# Mutating an antibody against the exodeoxyribonuclease 7 small subunit

The target is the exodeoxyribonuclease 7 small subunit from Actinomycetes: MRSTTPINTTPINQLGYEACRDELIEVVRLLEQGGLNLDMSLKLWERGEQLAKRCEEHLDGARQRVADVLSARQVEEA

The starting antibody Fv, numbered sequentially along each chain: VH: QVQLVQSGAEVKKPGASVKVSCKAFGYTNNYYYIHWVRQAPGQGLEWVGWINFSNGETNYAQKFQGRVTMTRDTSISTAYMELSRLRSDDTAVYYCARSLATYSPFSIWGQGTMVTVSS VL: DIQMTQSPSSVSASVGDRVTIACRASESVEIFLNWYQQRPGKAPQLLIYALSTLRSGVPSRFSGSGSGTDFTLTINSLQPEDFATYYCQQIYDDVATFGGGTKLEIK

All structures and outcomes here are computed predictions, untested by experiment.

## Light-chain D94K

Q: Light-chain D94, in CDR-L3, rests against target T5. Does predicted binding rise when D94K reverses its charge?

A: No, it stays flat. The lysine only grazes target T5, P6 and I7. None of these is charged, which may explain why either charge serves. The starting design remains the template, the best design so far and the base for the next variant.

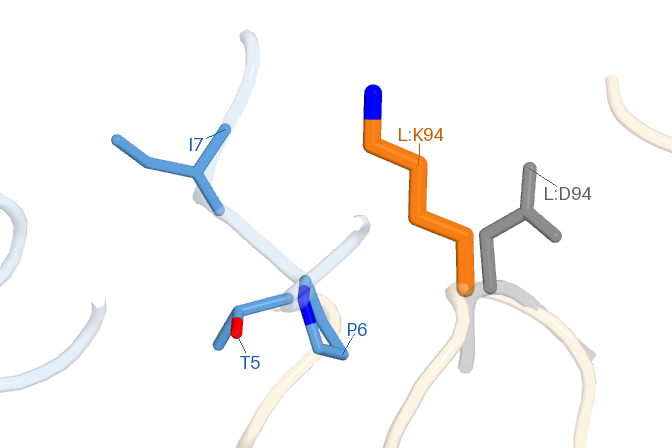
Light-chain D94K beside target T5, P6 and I7, with the old side chain gray, the new one orange and target residues blue. Dashes in these pictures mark polar contacts in a single prediction; the text follows the consensus of the predictions, so the two can differ.

## Light-chain E30Q and S52R

Q: Light-chain E30, in CDR-L1, hydrogen-bonds to the backbone and side chain of target N37, while S52, in CDR-L2, bonds to target Q33. Is the E30Q and S52R variant a stronger or weaker predicted binder than the template?

A: Stronger, and both mutations carry forward. The glutamine keeps the backbone bond and lies against target L36 and N37. The arginine reaches along target Q33 and bonds to its backbone. A neutral amide may suit this loop, or the long arginine may add useful packing, but their effects cannot be separated.

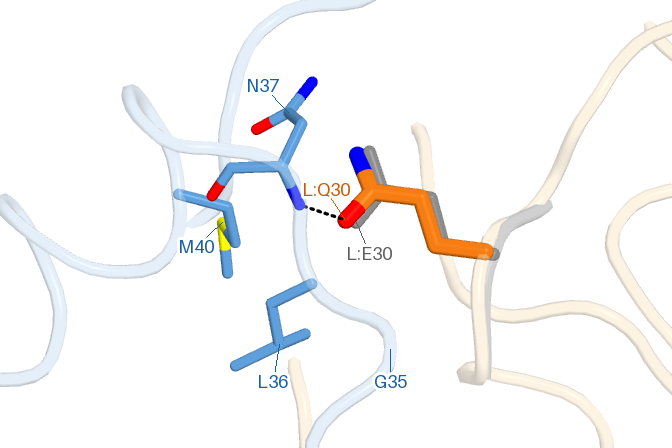
Light-chain E30Q with target G35, L36, N37 and M40.

## Heavy-chain A101R

Q: Heavy-chain A101, in CDR-H3, sits against target N8. Does A101R compromise predicted recognition of the target?

A: No, recognition is essentially unaffected, and the template stays. The arginine contacts target E23 and forms a salt bridge with E26, but neighboring heavy-chain L100 and Y103 lose contact with target D22 and V27, respectively. The gains and losses may cancel.

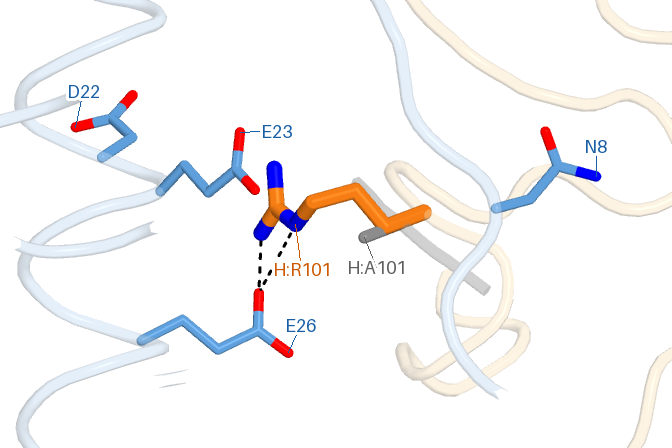
Heavy-chain A101R with target N8, D22, E23 and E26.

## Heavy-chain N29S and light-chain Q30E

Q: Heavy-chain N29, in CDR-H1, has no consistent target contact, while light-chain Q30 meets target L36 and N37. Does predicted binding rise after N29S and the reversion Q30E?

A: No, it falls sharply, and both mutations are dropped. The antibody cannot be placed reliably on the target, leaving no contacts to interpret. Restoring the negative charge may hurt, but the starting design docks with that glutamate, so N29S or the combination could also be responsible.

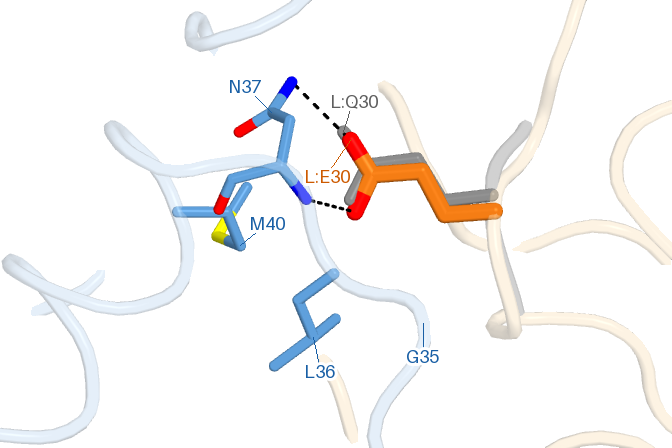
Light-chain Q30E with target G35, L36, N37 and M40.

## Heavy-chain E57N and T102A

Q: Heavy-chain E57, in CDR-H2, hydrogen-bonds to target T9, and heavy-chain T102, in CDR-H3, brushes target P6 and I7. Do E57N and T102A make a stronger or weaker predicted binder?

A: Neither, it is about on par with the template, which stays. The asparagine loses steady contact, and the alanine only skims target N8 and T9. Heavy-chain Y33, W50 and Y103 pick up contacts along that same target loop, possibly compensating.

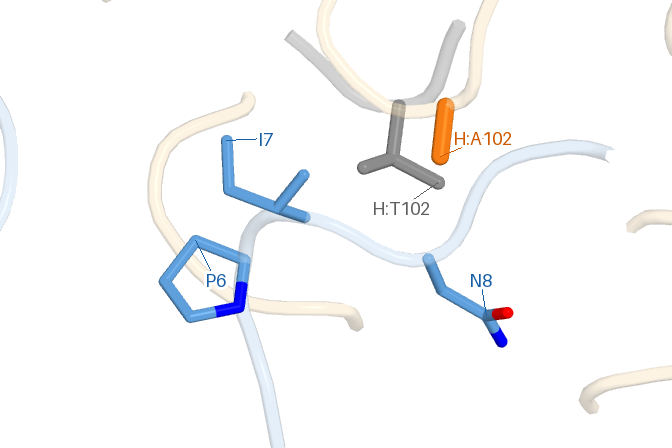
Heavy-chain T102A with target P6, I7 and N8.

## Heavy-chain Y33N and light-chain Y49W

Q: Heavy-chain Y33, in CDR-H1, hydrogen-bonds to target T9, and light-chain Y49, in the framework, bonds to target R29. Do Y33N and Y49W compromise modelled recognition?

A: No, it is little changed, and neither mutation is kept. The shorter asparagine makes no lasting contact, while the tryptophan lies against target E26 and R29. Packing by its broad ring may offset the lost hydrogen bonds.

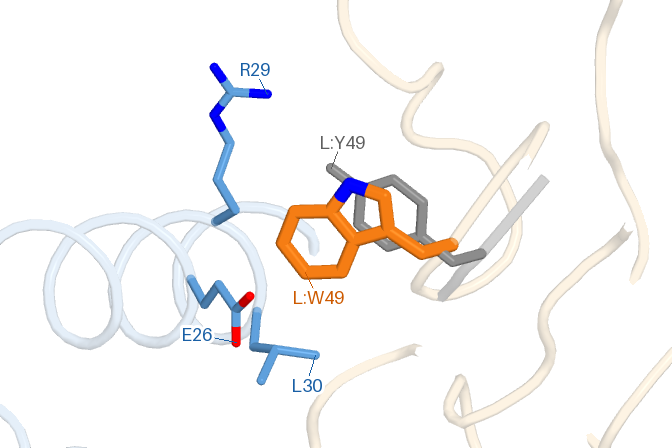
Light-chain Y49W with target E26, R29 and L30.

## Heavy-chain Y31S

Q: Heavy-chain Y31, in CDR-H1, covers target T10, Q14, L15 and A19 and hydrogen-bonds to the Q14 backbone. Does predicted binding rise after Y31S?

A: Yes, it rises, and Y31S joins the template. The serine has only glancing contact with target Q14, L15 and A19, so the contacts do not explain the gain. Perhaps the bulky ring crowds this spot, costing more than its packing provides.

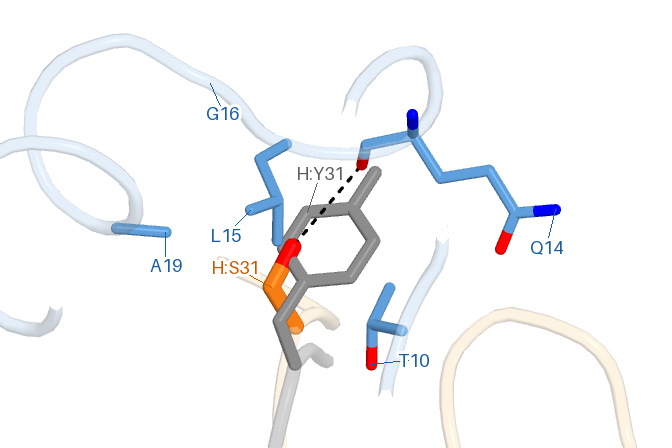
Heavy-chain Y31S with target T10, Q14, L15, G16 and A19.

## Heavy-chain S104G and light-chain Q30Y

Q: Heavy-chain S104, in CDR-H3, just reaches target E26. Light-chain Q30 rests on target L36 and hydrogen-bonds to N37. Is the S104G and Q30Y variant predicted to bind more strongly or more weakly?

A: Far more weakly, with no dependable binding position, so the template stands. Glycine could loosen CDR-H3, and tyrosine could be too bulky to reproduce the glutamine's hydrogen bonds. Either or both may be the cause.

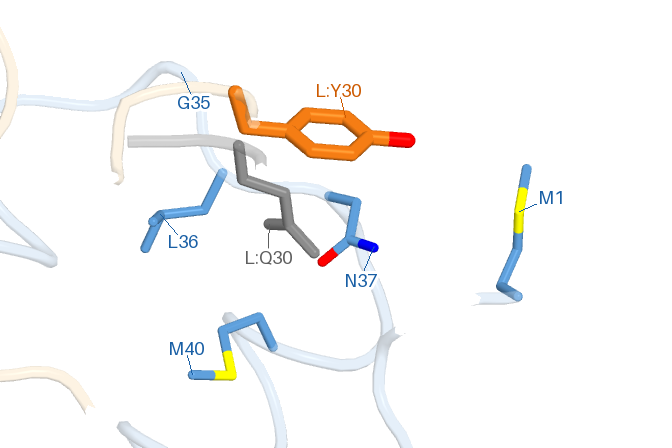
Light-chain Q30Y with target M1, G35, L36, N37 and M40.

## Heavy-chain P105G

Q: Heavy-chain P105, in CDR-H3, makes marginal contact with target E26. Does P105G compromise predicted recognition?

A: Yes, severely, and the proline stays. The glycine has no consistent target contact, but so small a loss hardly explains the result. Proline restricts the backbone while glycine frees it, so this position probably helps hold CDR-H3 in shape.

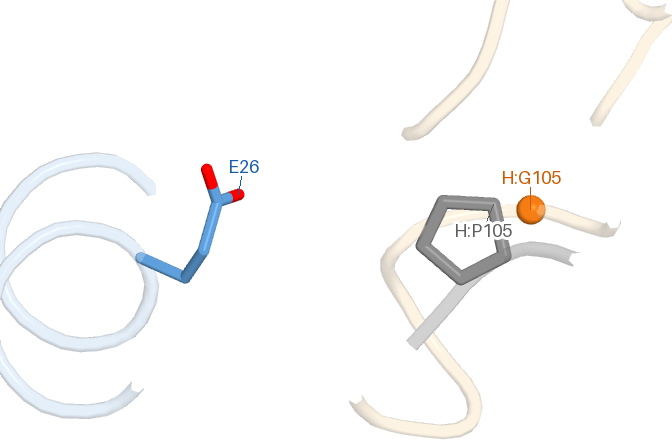
Heavy-chain P105G with target E26.

## Heavy-chain A101Y

Q: In the current template, heavy-chain A101 lightly touches target T9 and E23. Does computed binding rise after A101Y?

A: No, it stays level, and the alanine remains. The tyrosine lies against target E23 and bonds to its backbone, while heavy-chain L100 loses contact with target D22 and E23. As with arginine, a larger residue here seems to gain contacts at its neighbor's expense.

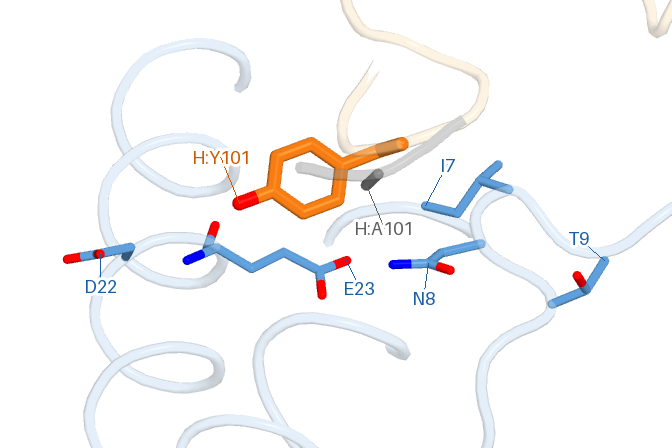
Heavy-chain A101Y with target I7, N8, T9, D22 and E23.

## Heavy-chain S104L

Q: Heavy-chain S104 still only grazes target E26. Is the S104L variant a stronger or weaker predicted binder than the template?

A: Stronger, and it becomes the new template. The leucine settles against target E26, which also gains packing and a hydrogen bond from light-chain Y49, although heavy-chain L100 loses contact with target E23. Glutamate has a nonpolar stem below its charged tip, and leucine probably covers it better than serine can.

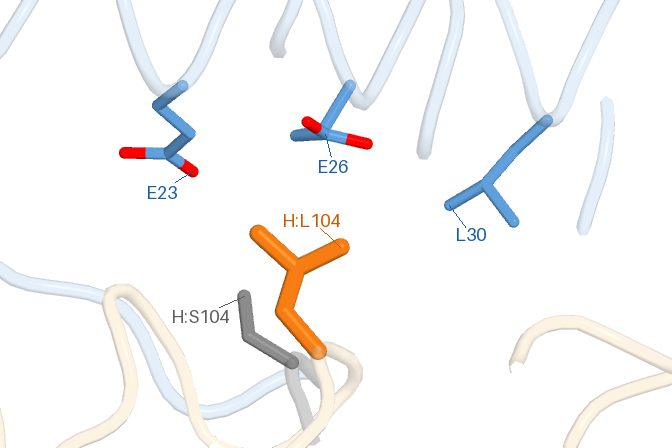
Heavy-chain S104L with target E23, E26 and L30.

## Heavy-chain S54V and light-chain T53N

Q: Heavy-chain S54, in CDR-H2, hydrogen-bonds to target Q14, and light-chain T53, in CDR-L2, bonds to target Q33. Do S54V and T53N compromise predicted recognition?

A: No, recognition improves, and both enter the template. The asparagine keeps a bond to target Q33. The valine gives up the serine's bond and merely skims target T10 and Q14, and heavy-chain S31 loses a bond to the Q14 backbone. These contacts do not account for the improvement, and neither mutation can take sole credit.

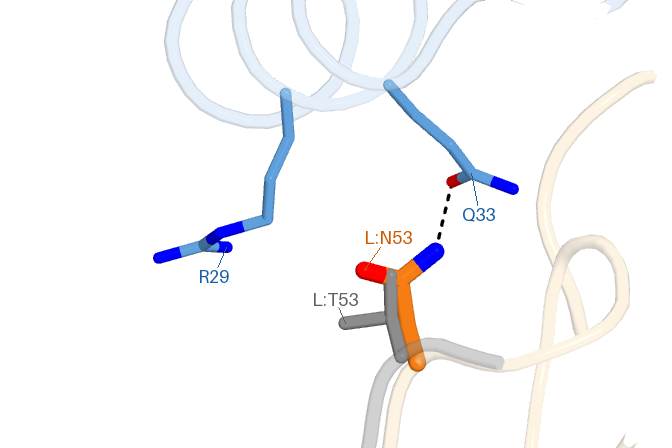
Light-chain T53N with target R29 and Q33.

## Heavy-chain Y103K and light-chain R52K

Q: Heavy-chain Y103, in CDR-H3, nestles among target I7, T9, E23, V27, L30 and L44 and hydrogen-bonds to E23. Light-chain R52 lies along target Q33 and bonds to its backbone. Does predicted binding rise after Y103K and R52K?

A: No, it falls steeply, and the variant is discarded. No trustworthy bound arrangement emerges. Replacing an aromatic ring with a charge in a largely hydrophobic patch is the likelier cause, though R52K may contribute.

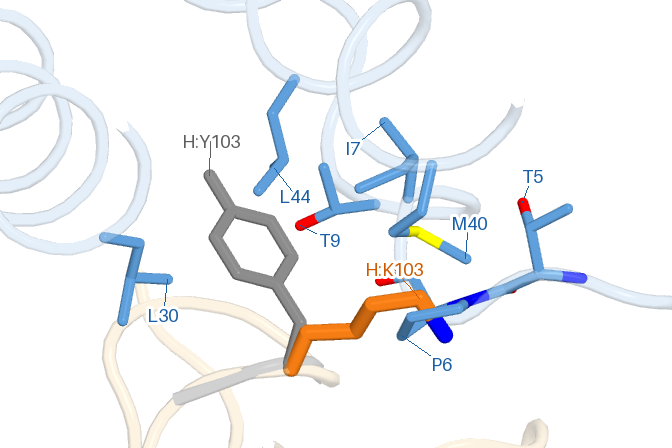
Heavy-chain Y103K overlaid on the template's pose, with target residues including I7, T9, L30, M40 and L44.

## Heavy-chain N55S

Q: Heavy-chain N55, in CDR-H2, hydrogen-bonds to target Q14. Does N55S give a stronger or weaker modelled binder?

A: Neither, it roughly matches the template and is not adopted. The serine makes no persistent contact, while heavy-chain Y33 and V54 gain packing against target N8 and T10, respectively. The lost bond appears to be minor or easily replaced.

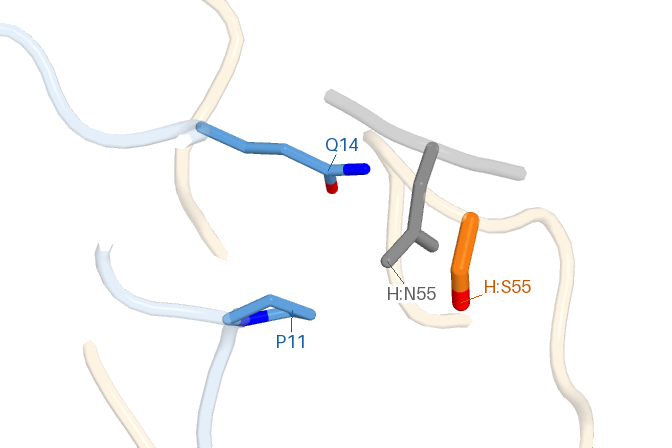
Heavy-chain N55S with target P11 and Q14.

## Heavy-chain V54A and light-chain L51T

Q: Heavy-chain V54 brushes target T10 and Q14, and light-chain L51, in CDR-L2, just reaches target Q33. Do V54A and L51T compromise predicted recognition?

A: No, it holds steady, and the template is unchanged. Both smaller residues keep the same faint contacts, and heavy-chain S31 regains its bond to the backbone of target Q14. Neither position seems to depend on bulk.

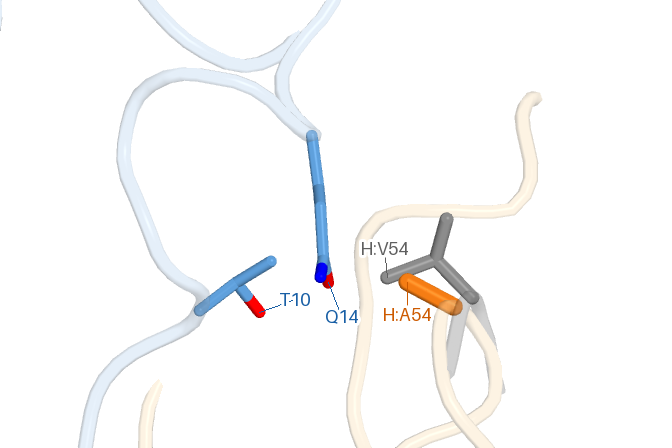
Heavy-chain V54A with target T10 and Q14.

## The resulting design

The best design overall carries heavy-chain Y31S, S54V and S104L with light-chain E30Q, S52R and T53N. It is predicted to bind far better than the starting design, with moderate confidence in the modelled interface.

Its sequence is: VH: QVQLVQSGAEVKKPGASVKVSCKAFGYTNNSYYIHWVRQAPGQGLEWVGWINFVNGETNYAQKFQGRVTMTRDTSISTAYMELSRLRSDDTAVYYCARSLATYLPFSIWGQGTMVTVSS VL: DIQMTQSPSSVSASVGDRVTIACRASESVQIFLNWYQQRPGKAPQLLIYALRNLRSGVPSRFSGSGSGTDFTLTINSLQPEDFATYYCQQIYDDVATFGGGTKLEIK

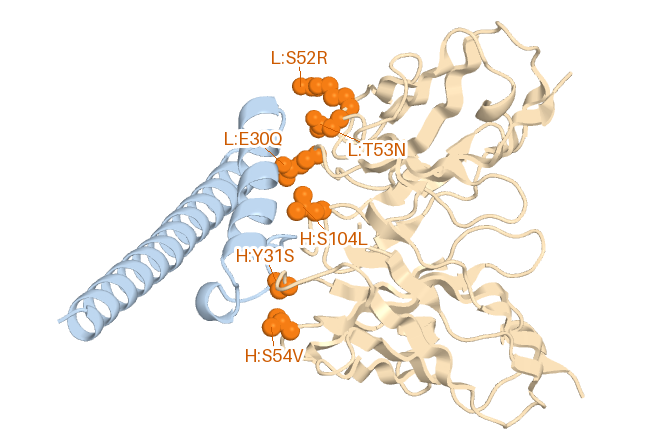
The whole final complex, with the target pale blue, the binder pale orange and side chains that differ from the start as orange spheres.

## What this target wants from a binder

The predictions favor an interface built around CDR-H3. An aromatic heavy-chain Y103 occupies the patch around target I7, V27, L30 and L44 and bonds to E23. A hydrophobic heavy-chain L104 covers target E26 alongside light-chain Y49, and heavy-chain P105 probably steadies the loop.

On the light chain, the favored design pairs a neutral Q30 with target N37, and hydrogen-bonding R52 and N53 with target Q33, although none of these mutations is tested alone. Hydrophobic light-chain I31 and F32, never varied, cover the surface around target L36 and M40.

Near target Q14, the predictions prefer a small serine to tyrosine at heavy-chain position 31, accept valine or alanine at 54, and do not require the hydrogen bond from 55. Extra bulk at heavy-chain 101 brings no predicted benefit, even with a salt bridge.

The clearest thing to avoid is glycine at heavy-chain 105. On the less certain evidence of paired mutations, the predictions also disfavor lysine at heavy-chain 103, glycine at heavy-chain 104, and glutamate or tyrosine at light-chain 30, with heavy-chain N29S and light-chain R52K possibly sharing the blame.